# Fitting a nanobody to pantothenate kinase

How does a binder grip a surface where greasy side chains sit among charges and backbone groups? It has to cover the hydrophobic parts while leaving the polar ones access to water or a partner. That is the problem posed by this site on pantothenate kinase from Candidatus Thiomargarita nelsonii. All the structures and binding effects described here are computed, and none is measured.

Target sequence: MKLLIDMGNSAIKWASLKQKRLSTQKAIPYQGDRLDNLLTQAWLKLEVPSQGIWVSNVAGAQKAEILSHWIKTHWGLKPTFIKTSRYSISENRSPRFILAVPR

Starting nanobody: QVQLVESGGGLVQPGGSLRLSCVASGFTSGVLVENWFRQAPGKEREFVAGVLYSDSTTYYADSVKGRFTVSRDDAKNTVYLQMNSLKPEDTGVYYCKRTYRGPDGALWGQGTQVTVSS

Predicted structure:
């Protein structure tokens, strides 16, 4: 499973990619709670994304560091940050996510 | 069948120490990270400590830094949590978790109770 993450200004969003199929997008607003707490609540039982993690981040370096630290400490993995966002085309279109992810 | 078994929990006075063990039965191929979590009654399970399998780098929650130490004994396929200067706030069920690369990547132990009370 590959994990695609969109860190926006007000919410973190994600979807899983399996065999070129994208799951329904999920989202959690930041709402002044600690990001590491939000990730634990959302991802503690999530399937480990052993095929890779790709991140588009417009929420700043501090949130990126928190996300990367969480991924390392909980999954032992390292995310790839995408410098340029691309539009992903599907029935559940995401304007913030473009497949720069290896097949 | 891979299993994780925690042990070493118990009742201890504030300021005391306990050493938890997590013994794994099964493969070490593809292990990414080993963690300790804890859960107090009525609360969510929270991260306590972890050790990366690749280079043995350790990580701690802020609430336990300087008091708890995680270590690994590869020959025994065992992870330890040394808990010093225990506080009532450390009371809970302690779980070990092992994360493997692959589709069935997360394995949890059954937990061991730690109670810090005068």
């Amino acid at each position: 499973m590959k994990l695609l993450i969109d860190m926006g200004n007000s919410a973190i969003k994600w979807a899983s990619l399996k065999q070129k199929r994208l799951s329904t997008q999920k989202a959690i607003p930041y709402q002044g709670d600690r990001l590491d707490n939000l990730l634990t609540q959302a991802w503690l039982k999530l399937e480990v994304p052993s095929q890779g993690i790709w991140v588009s981040n417009v929420a700043g370096a501090q949130k990126a560091e928190i996300l990367s630290h969480w991924i390392k400490t909980h999954w032992g993995l390292k995310p790839t940050f995408i410098k340029t966002s691309r539009y992903s085309i599907s029935e559940n279109r995401s304007p913030r996510f473009i497949l720069a992810v290896p097949r | 069948q891979v299993q994780l078994v925690e042990s070493g929990g118990g009742l201890v006075q504030p300021g005391g120490s306990l050493r938890l063990s997590c013994v794994a039965s099964g493969f070490t191929s593809g292990v990414l990270v080993e963690n300790w979590f804890r859960q107090a009654p009525g609360k969510e399970r929270e991260f306590v400590a972890g050790v990366l399998y690749s280079d043995s780098t350790t990580y701690y929650a802020d609430s336990v830094k300087g008091r708890f130490t995680v270590s690994r004994d590869d020959a025994k396929n065992t992870v330890y949590l040394q808990m010093n200067s225990l506080k009532p706030e450390d009371t809970g069920v302690y779980y070990c978790k092992r994360t493997y690369r692959g589709p069935d990547g997360a394995l949890w132990g059954q937990g061991t109770q730690v109670t810090v009370s005068s």

Residues are numbered sequentially along each chain, without an antibody numbering scheme. The target offers a helical stretch including His69 and Lys72 to Trp75, the adjoining Gly76 and Leu77, and a loop from Leu44 to Ser50. The nanobody meets these with its three binding loops (CDR1, CDR2 and CDR3) and part of its framework.

Each trial makes one mutation in the reference, the best design so far, and is compared with it.

## Trial 1: G102F

Problem: What happens when Gly102 in the binder's CDR3 gains an aromatic ring?

Solution: G102F is predicted to bind far more weakly. The glycine's backbone hydrogen-bonds to target Ser50, whereas the variant has no reliable placement on the target. The starting design remains the reference.

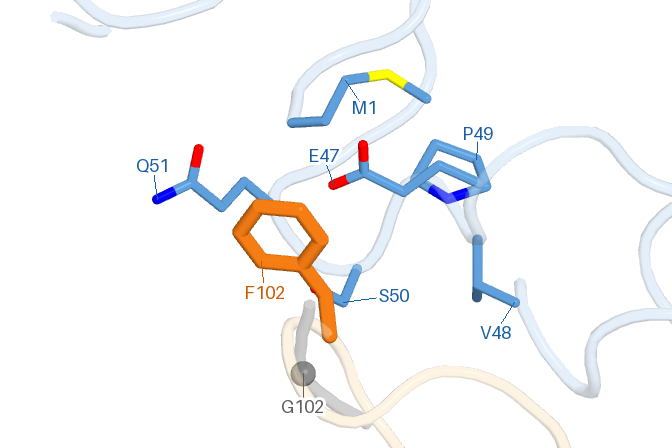
G102F is overlaid on the earlier pose near Glu47, Val48 and Ser50, with the old side chain gray, the new one orange and target residues blue. Here and below, any dashes link polar atoms that lie close in one sampled model; only those that persist from model to model count as bonds in the text.

## Trial 2: G102A

Problem: How does a single methyl group fare at the same position?

Solution: G102A also gives a large predicted loss and is dropped. A pose with the hydrogen bond to target Ser50 gives way to an uncertain one. Alanine is small, so bulk alone is an unlikely explanation.

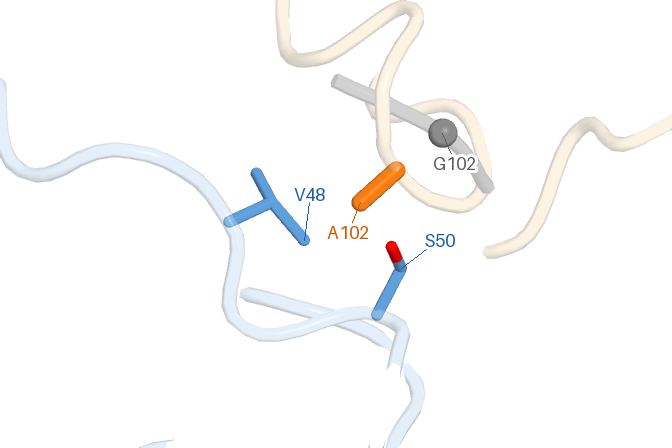
G102A is laid onto the earlier pose beside target Val48 and Ser50.

## Trial 3: L32F

Problem: What does exchanging CDR1's Leu32 for phenylalanine do?

Solution: L32F is expected to hurt badly, so leucine stays. Leu32 rests against target Trp75 and Leu77, but the variant finds no convincing fit. A broad, flat ring may suit this hydrophobic patch poorly.

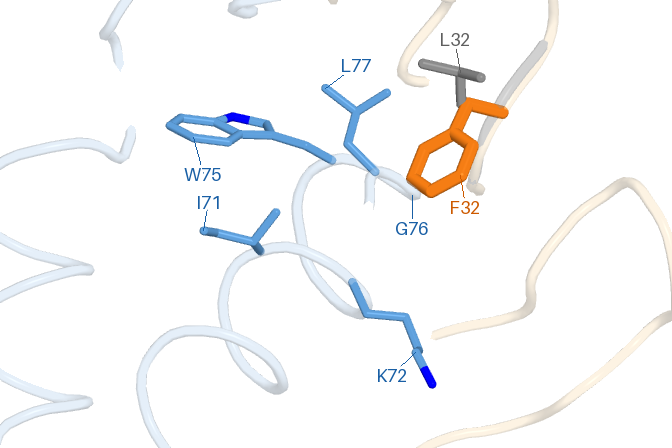
L32F is superimposed on the earlier pose near target Trp75 and Leu77.

## Trial 4: V33W

Problem: How does tryptophan compare with Val33 in CDR1?

Solution: The prediction for V33W is much weaker binding, and it is discarded. Val33 lies against target Trp75 and Gly76; with tryptophan, the complex cannot be modelled dependably. Valine's close approach to a glycine probably leaves little spare room.

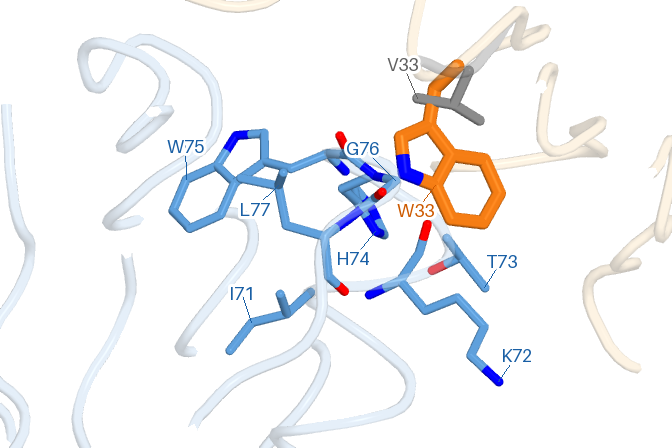
V33W is shown on the earlier pose with target Ile71 through Leu77.

## Trial 5: Y59W

Problem: What follows from swapping one aromatic for another at CDR2's Tyr59?

Solution: A large predicted loss rules out Y59W. Tyr59 spans His69, Lys72 and Thr73 on the target helix, while the variant's position is uncertain. Tryptophan is wider and lacks the hydroxyl, and either difference could matter.

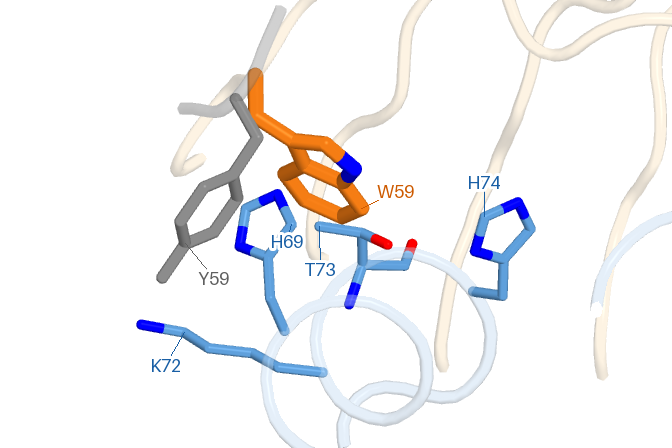
Y59W appears beside target His69, Lys72, Thr73 and His74.

## Trial 6: L32I

Problem: How does leucine's isomer behave at binder position 32?

Solution: L32I is predicted to bind far more weakly and is set aside. No trustworthy pose replaces the one with leucine on target Trp75 and Leu77. Isoleucine is equally large but branches nearer the backbone, which suggests that shape matters here.

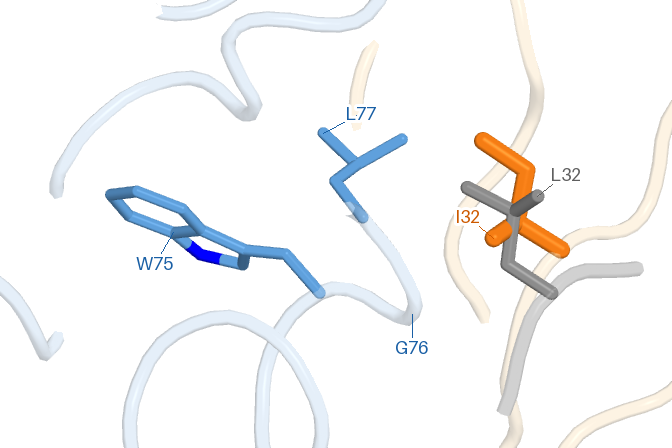
L32I is drawn with target Trp75, Gly76 and Leu77.

## Trial 7: G105M

Problem: What does a flexible, hydrophobic chain do in place of CDR3's Gly105?

Solution: G105M is expected to hurt greatly, so glycine remains. Gly105 only grazes target Val48, yet the variant has no well-defined binding mode. The glycine may matter more for loop shape than for contact.

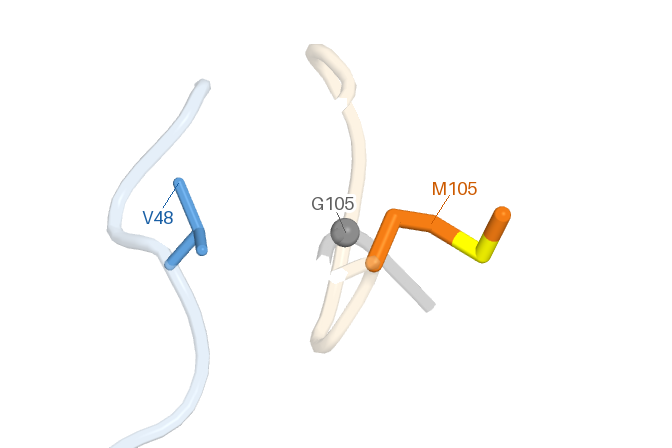
G105M is overlaid on the earlier pose next to target Val48.

## Trial 8: T99S

Problem: What is the effect of removing the methyl group from CDR3's Thr99?

Solution: T99S brings a predicted loss and is not kept. Threonine packs against target Val48 and Trp75 and hydrogen-bonds to the His74 backbone; serine merely brushes all three. The methyl probably both fills space and orients the hydroxyl.

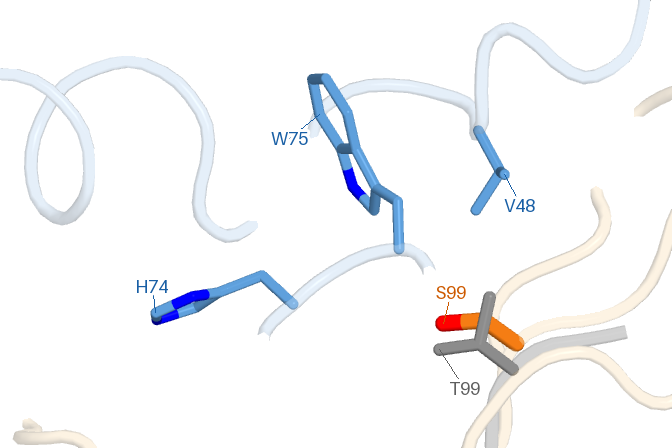
T99S is shown with target Val48, His74 and Trp75.

## Trial 9: G105V

Problem: How does a short, branched side chain fare at binder position 105?

Solution: G105V is predicted to bind much more weakly and is dropped. Valine makes fuller contact with target Val48, and binder Asp62 gains a salt bridge to target Arg34. However, binder Phe47 and Thr99 lose their packing on target Thr73 and Trp75, respectively, and binder Arg101 loses its hydrogen bond to the Ser50 backbone. The local gain seems to shift the wider interface.

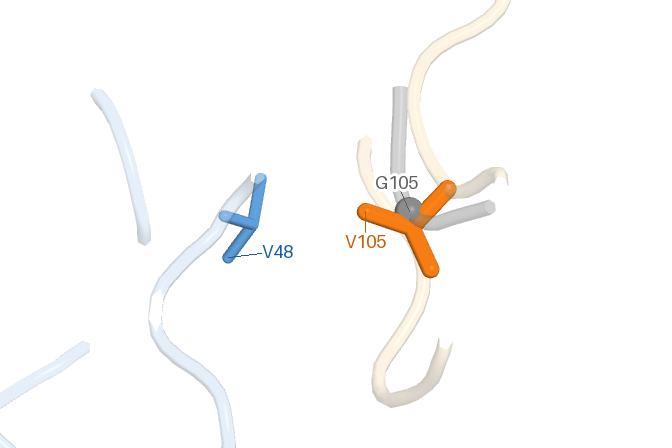
G105V is pictured next to target Val48.

## Trial 10: P103L

Problem: What happens when leucine replaces Pro103 in CDR3?

Solution: The predicted loss for P103L is large, and proline stays. A light touch on target Glu47 becomes one on Val48. Binder Arg101 and Gly102 lose their hydrogen bonds to target Ser50, and binder Asp104 presses against the like-charged Glu47. Proline's ring probably holds the loop in shape.

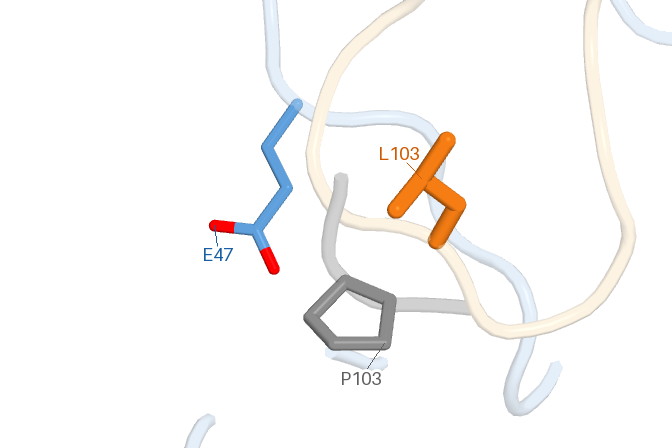
P103L is drawn beside target Glu47.

## Trial 11: V33Y

Problem: How does tyrosine perform at binder position 33?

Solution: V33Y is expected to hurt severely and is discarded. Valine's fit against target Trp75 and Gly76 again gives way to an unreliable pose. Together with V33W, this suggests too little room for a large ring.

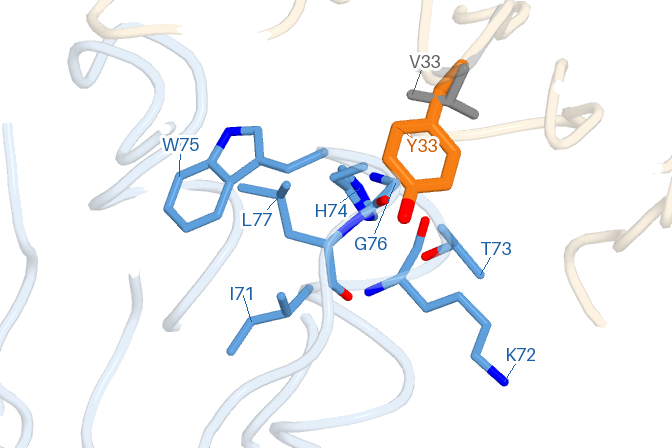
V33Y is laid onto the earlier pose alongside target Ile71 through Leu77.

## Trial 12: G102R

Problem: What does a long, positively charged side chain do at binder position 102?

Solution: G102R is predicted to bind more tightly and becomes the reference. Glycine's backbone hydrogen bond to target Ser50 disappears, and arginine only skims Val48 and Ser50, so the contacts do not explain the gain. Attraction to target Glu47 is conceivable, but no salt bridge appears.

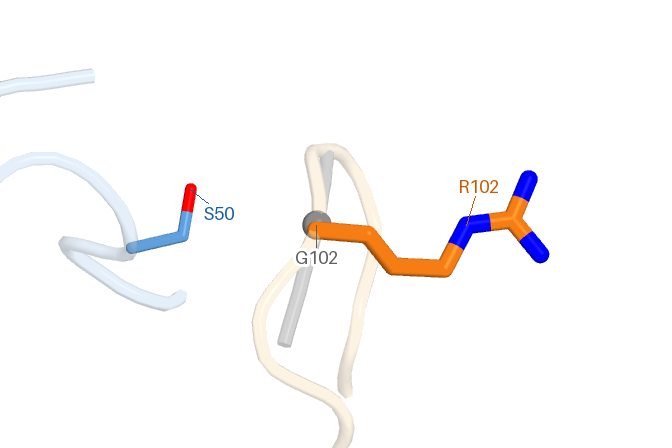
G102R is shown near target Ser50.

## Trial 13: L52Q

Problem: What changes when CDR2's Leu52 becomes polar glutamine?

Solution: L52Q leaves predicted binding about the same, so the reference stands. Glutamine keeps leucine's packing on target Lys72 and adds a hydrogen bond to its backbone, but binder Phe47 loses its packing on target Thr73. The two effects may cancel.

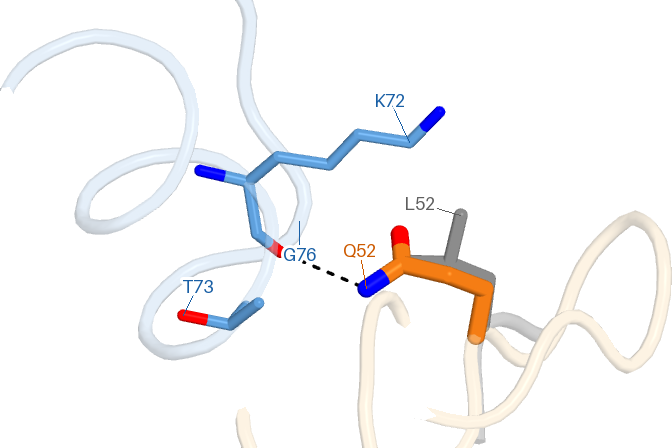
L52Q appears with target Lys72, Thr73 and Gly76.

## Trial 14: L32F

Problem: How does phenylalanine at binder position 32 behave with Arg102 present?

Solution: L32F again produces a large predicted loss and is dropped. Leu32 in this reference leans on target Leu77, while the variant cannot be placed with confidence. The apparent preference for leucine survives the change in CDR3.

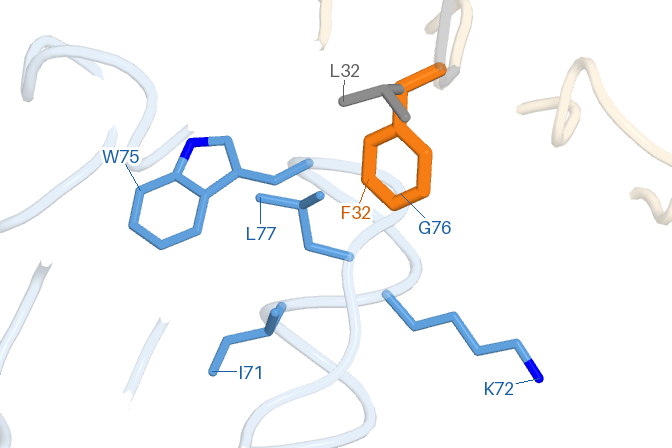
L32F is superimposed on the earlier pose near target Trp75, Gly76 and Leu77.

## Trial 15: D104K

Problem: What does reversing the charge of CDR3's Asp104 do?

Solution: D104K is predicted to bind more weakly, so aspartate stays. Asp104 sits near the similarly negative target Glu47, and lysine makes no lasting target contact. Removing an apparent repulsion is not enough, and the contacts leave the loss unexplained.

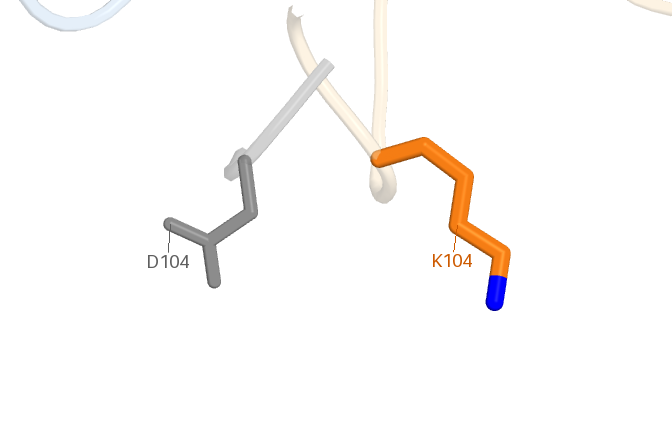
D104K is shown with the old binder laid onto the new pose and no target residue close enough to draw.

## Trial 16: R102Y

Problem: How does tyrosine compare with arginine at binder position 102?

Solution: R102Y is expected to hurt considerably, and arginine is retained. Its faint contacts with target Val48 and Ser50 give way to no credible pose. Phenylalanine, alanine and tyrosine all lack arginine's charge, but so does the tolerated glycine, so charge is at most a partial explanation.

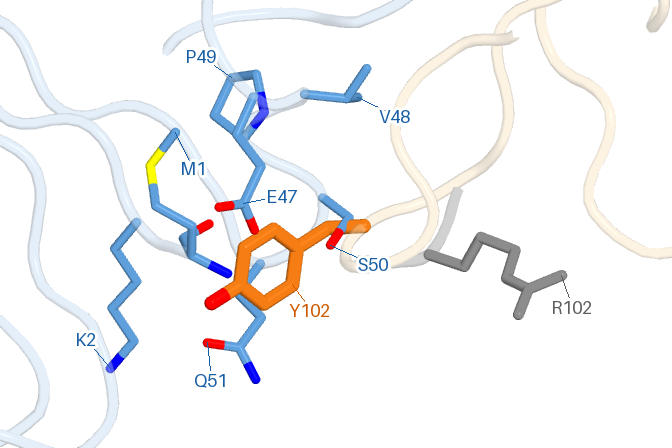
R102Y is overlaid on the earlier pose near target Glu47 through Gln51.

## Trial 17: D104E

Problem: What if binder position 104 keeps its charge but grows longer?

Solution: D104E gives a predicted loss and is set aside. Glutamate loses aspartate's proximity to target Glu47 and finds no stable partner, although the backbone of binder Arg101 gains a hydrogen bond to target Ser50. With both charges losing, short aspartate may be supporting the loop's turn.

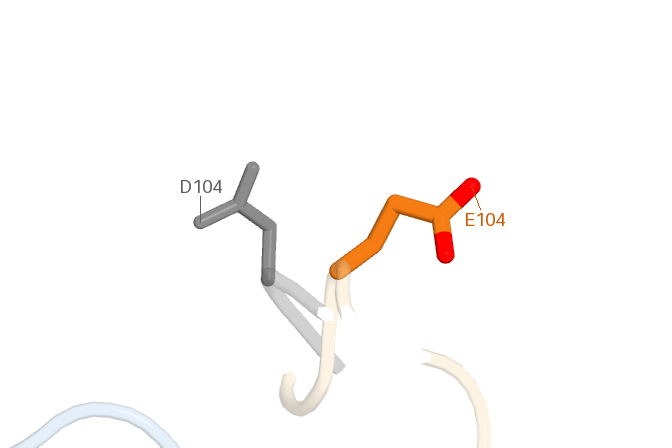
D104E is shown with no target residue near enough to be drawn.

## Trial 18: A106G

Problem: What follows from trimming CDR3's Ala106 to glycine?

Solution: Weaker binding is predicted for A106G, so it is not kept. Both residues just brush target Val48, and the contacts offer no explanation. Glycine may leave the loop too flexible.

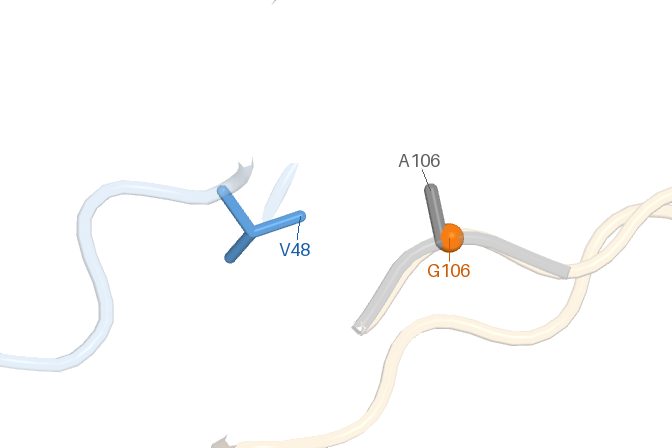
A106G is drawn next to target Val48.

## Trial 19: A106N

Problem: What does an amide side chain do at binder position 106?

Solution: A106N brings a predicted gain and becomes the reference. Where alanine grazes target Val48, asparagine hydrogen-bonds to the backbone of target Leu46. Binder Thr99 also recovers its hydrogen bond to the target's His74 backbone. The short amide probably helps anchor CDR3.

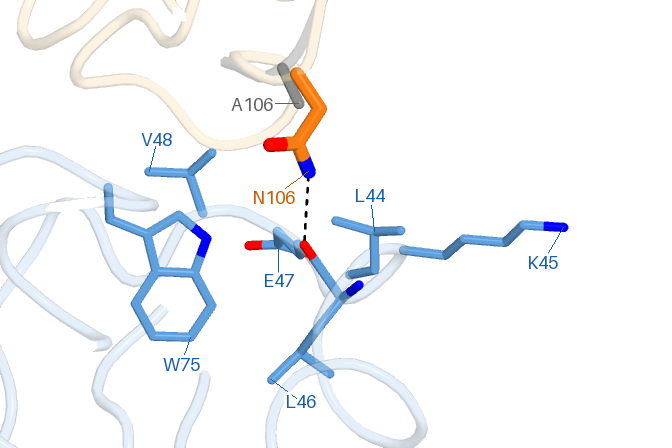
A106N is shown with target Leu44 through Val48 and Trp75.

## The resulting design

The best design overall is G102R+A106N. It is predicted to bind far more tightly than the starting nanobody, and its interface is modelled with confidence.

Final sequence: QVQLVESGGGLVQPGGSLRLSCVASGFTSGVLVENWFRQAPGKEREFVAGVLYSDSTTYYADSVKGRFTVSRDDAKNTVYLQMNSLKPEDTGVYYCKRTYRRPDGNLWGQGTQVTVSS

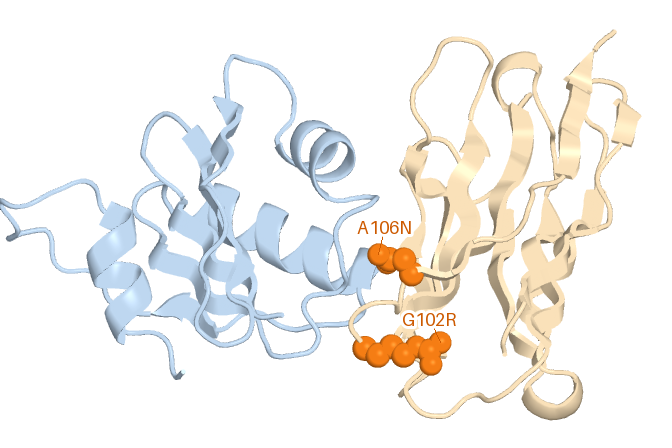
The final complex has the target in pale blue, the binder in pale orange and the side chains that differ from the start as orange spheres.

## What this target wants from a binder

The predictions favor closely fitted side chains around the target helix: binder Leu32 on Trp75 and Leu77, Val33 on Trp75 and Gly76, and Tyr59 across His69, Lys72 and Thr73. Binder position 52 accepts leucine or glutamine. The binder's Phe37, Arg45, Phe47 and Trp108 together cover target Leu44, Thr73 and His74, though none is varied here.

The target's backbone provides polar anchors. Binder Asn35 bonds to Thr73, Thr99 to His74, Arg101 to Ser50 and Asn106 to Leu46. Within CDR3, the predictions prefer threonine at 99, arginine at 102, proline at 103, aspartate at 104, glycine at 105 and asparagine at 106, even where direct contact is slight.

They disfavor aromatic rings at binder positions 32, 33 and 102, isoleucine at 32, alanine at 102, tryptophan at 59 and hydrophobic additions at 105. A new contact is worth judging by what happens to the rest of the interface.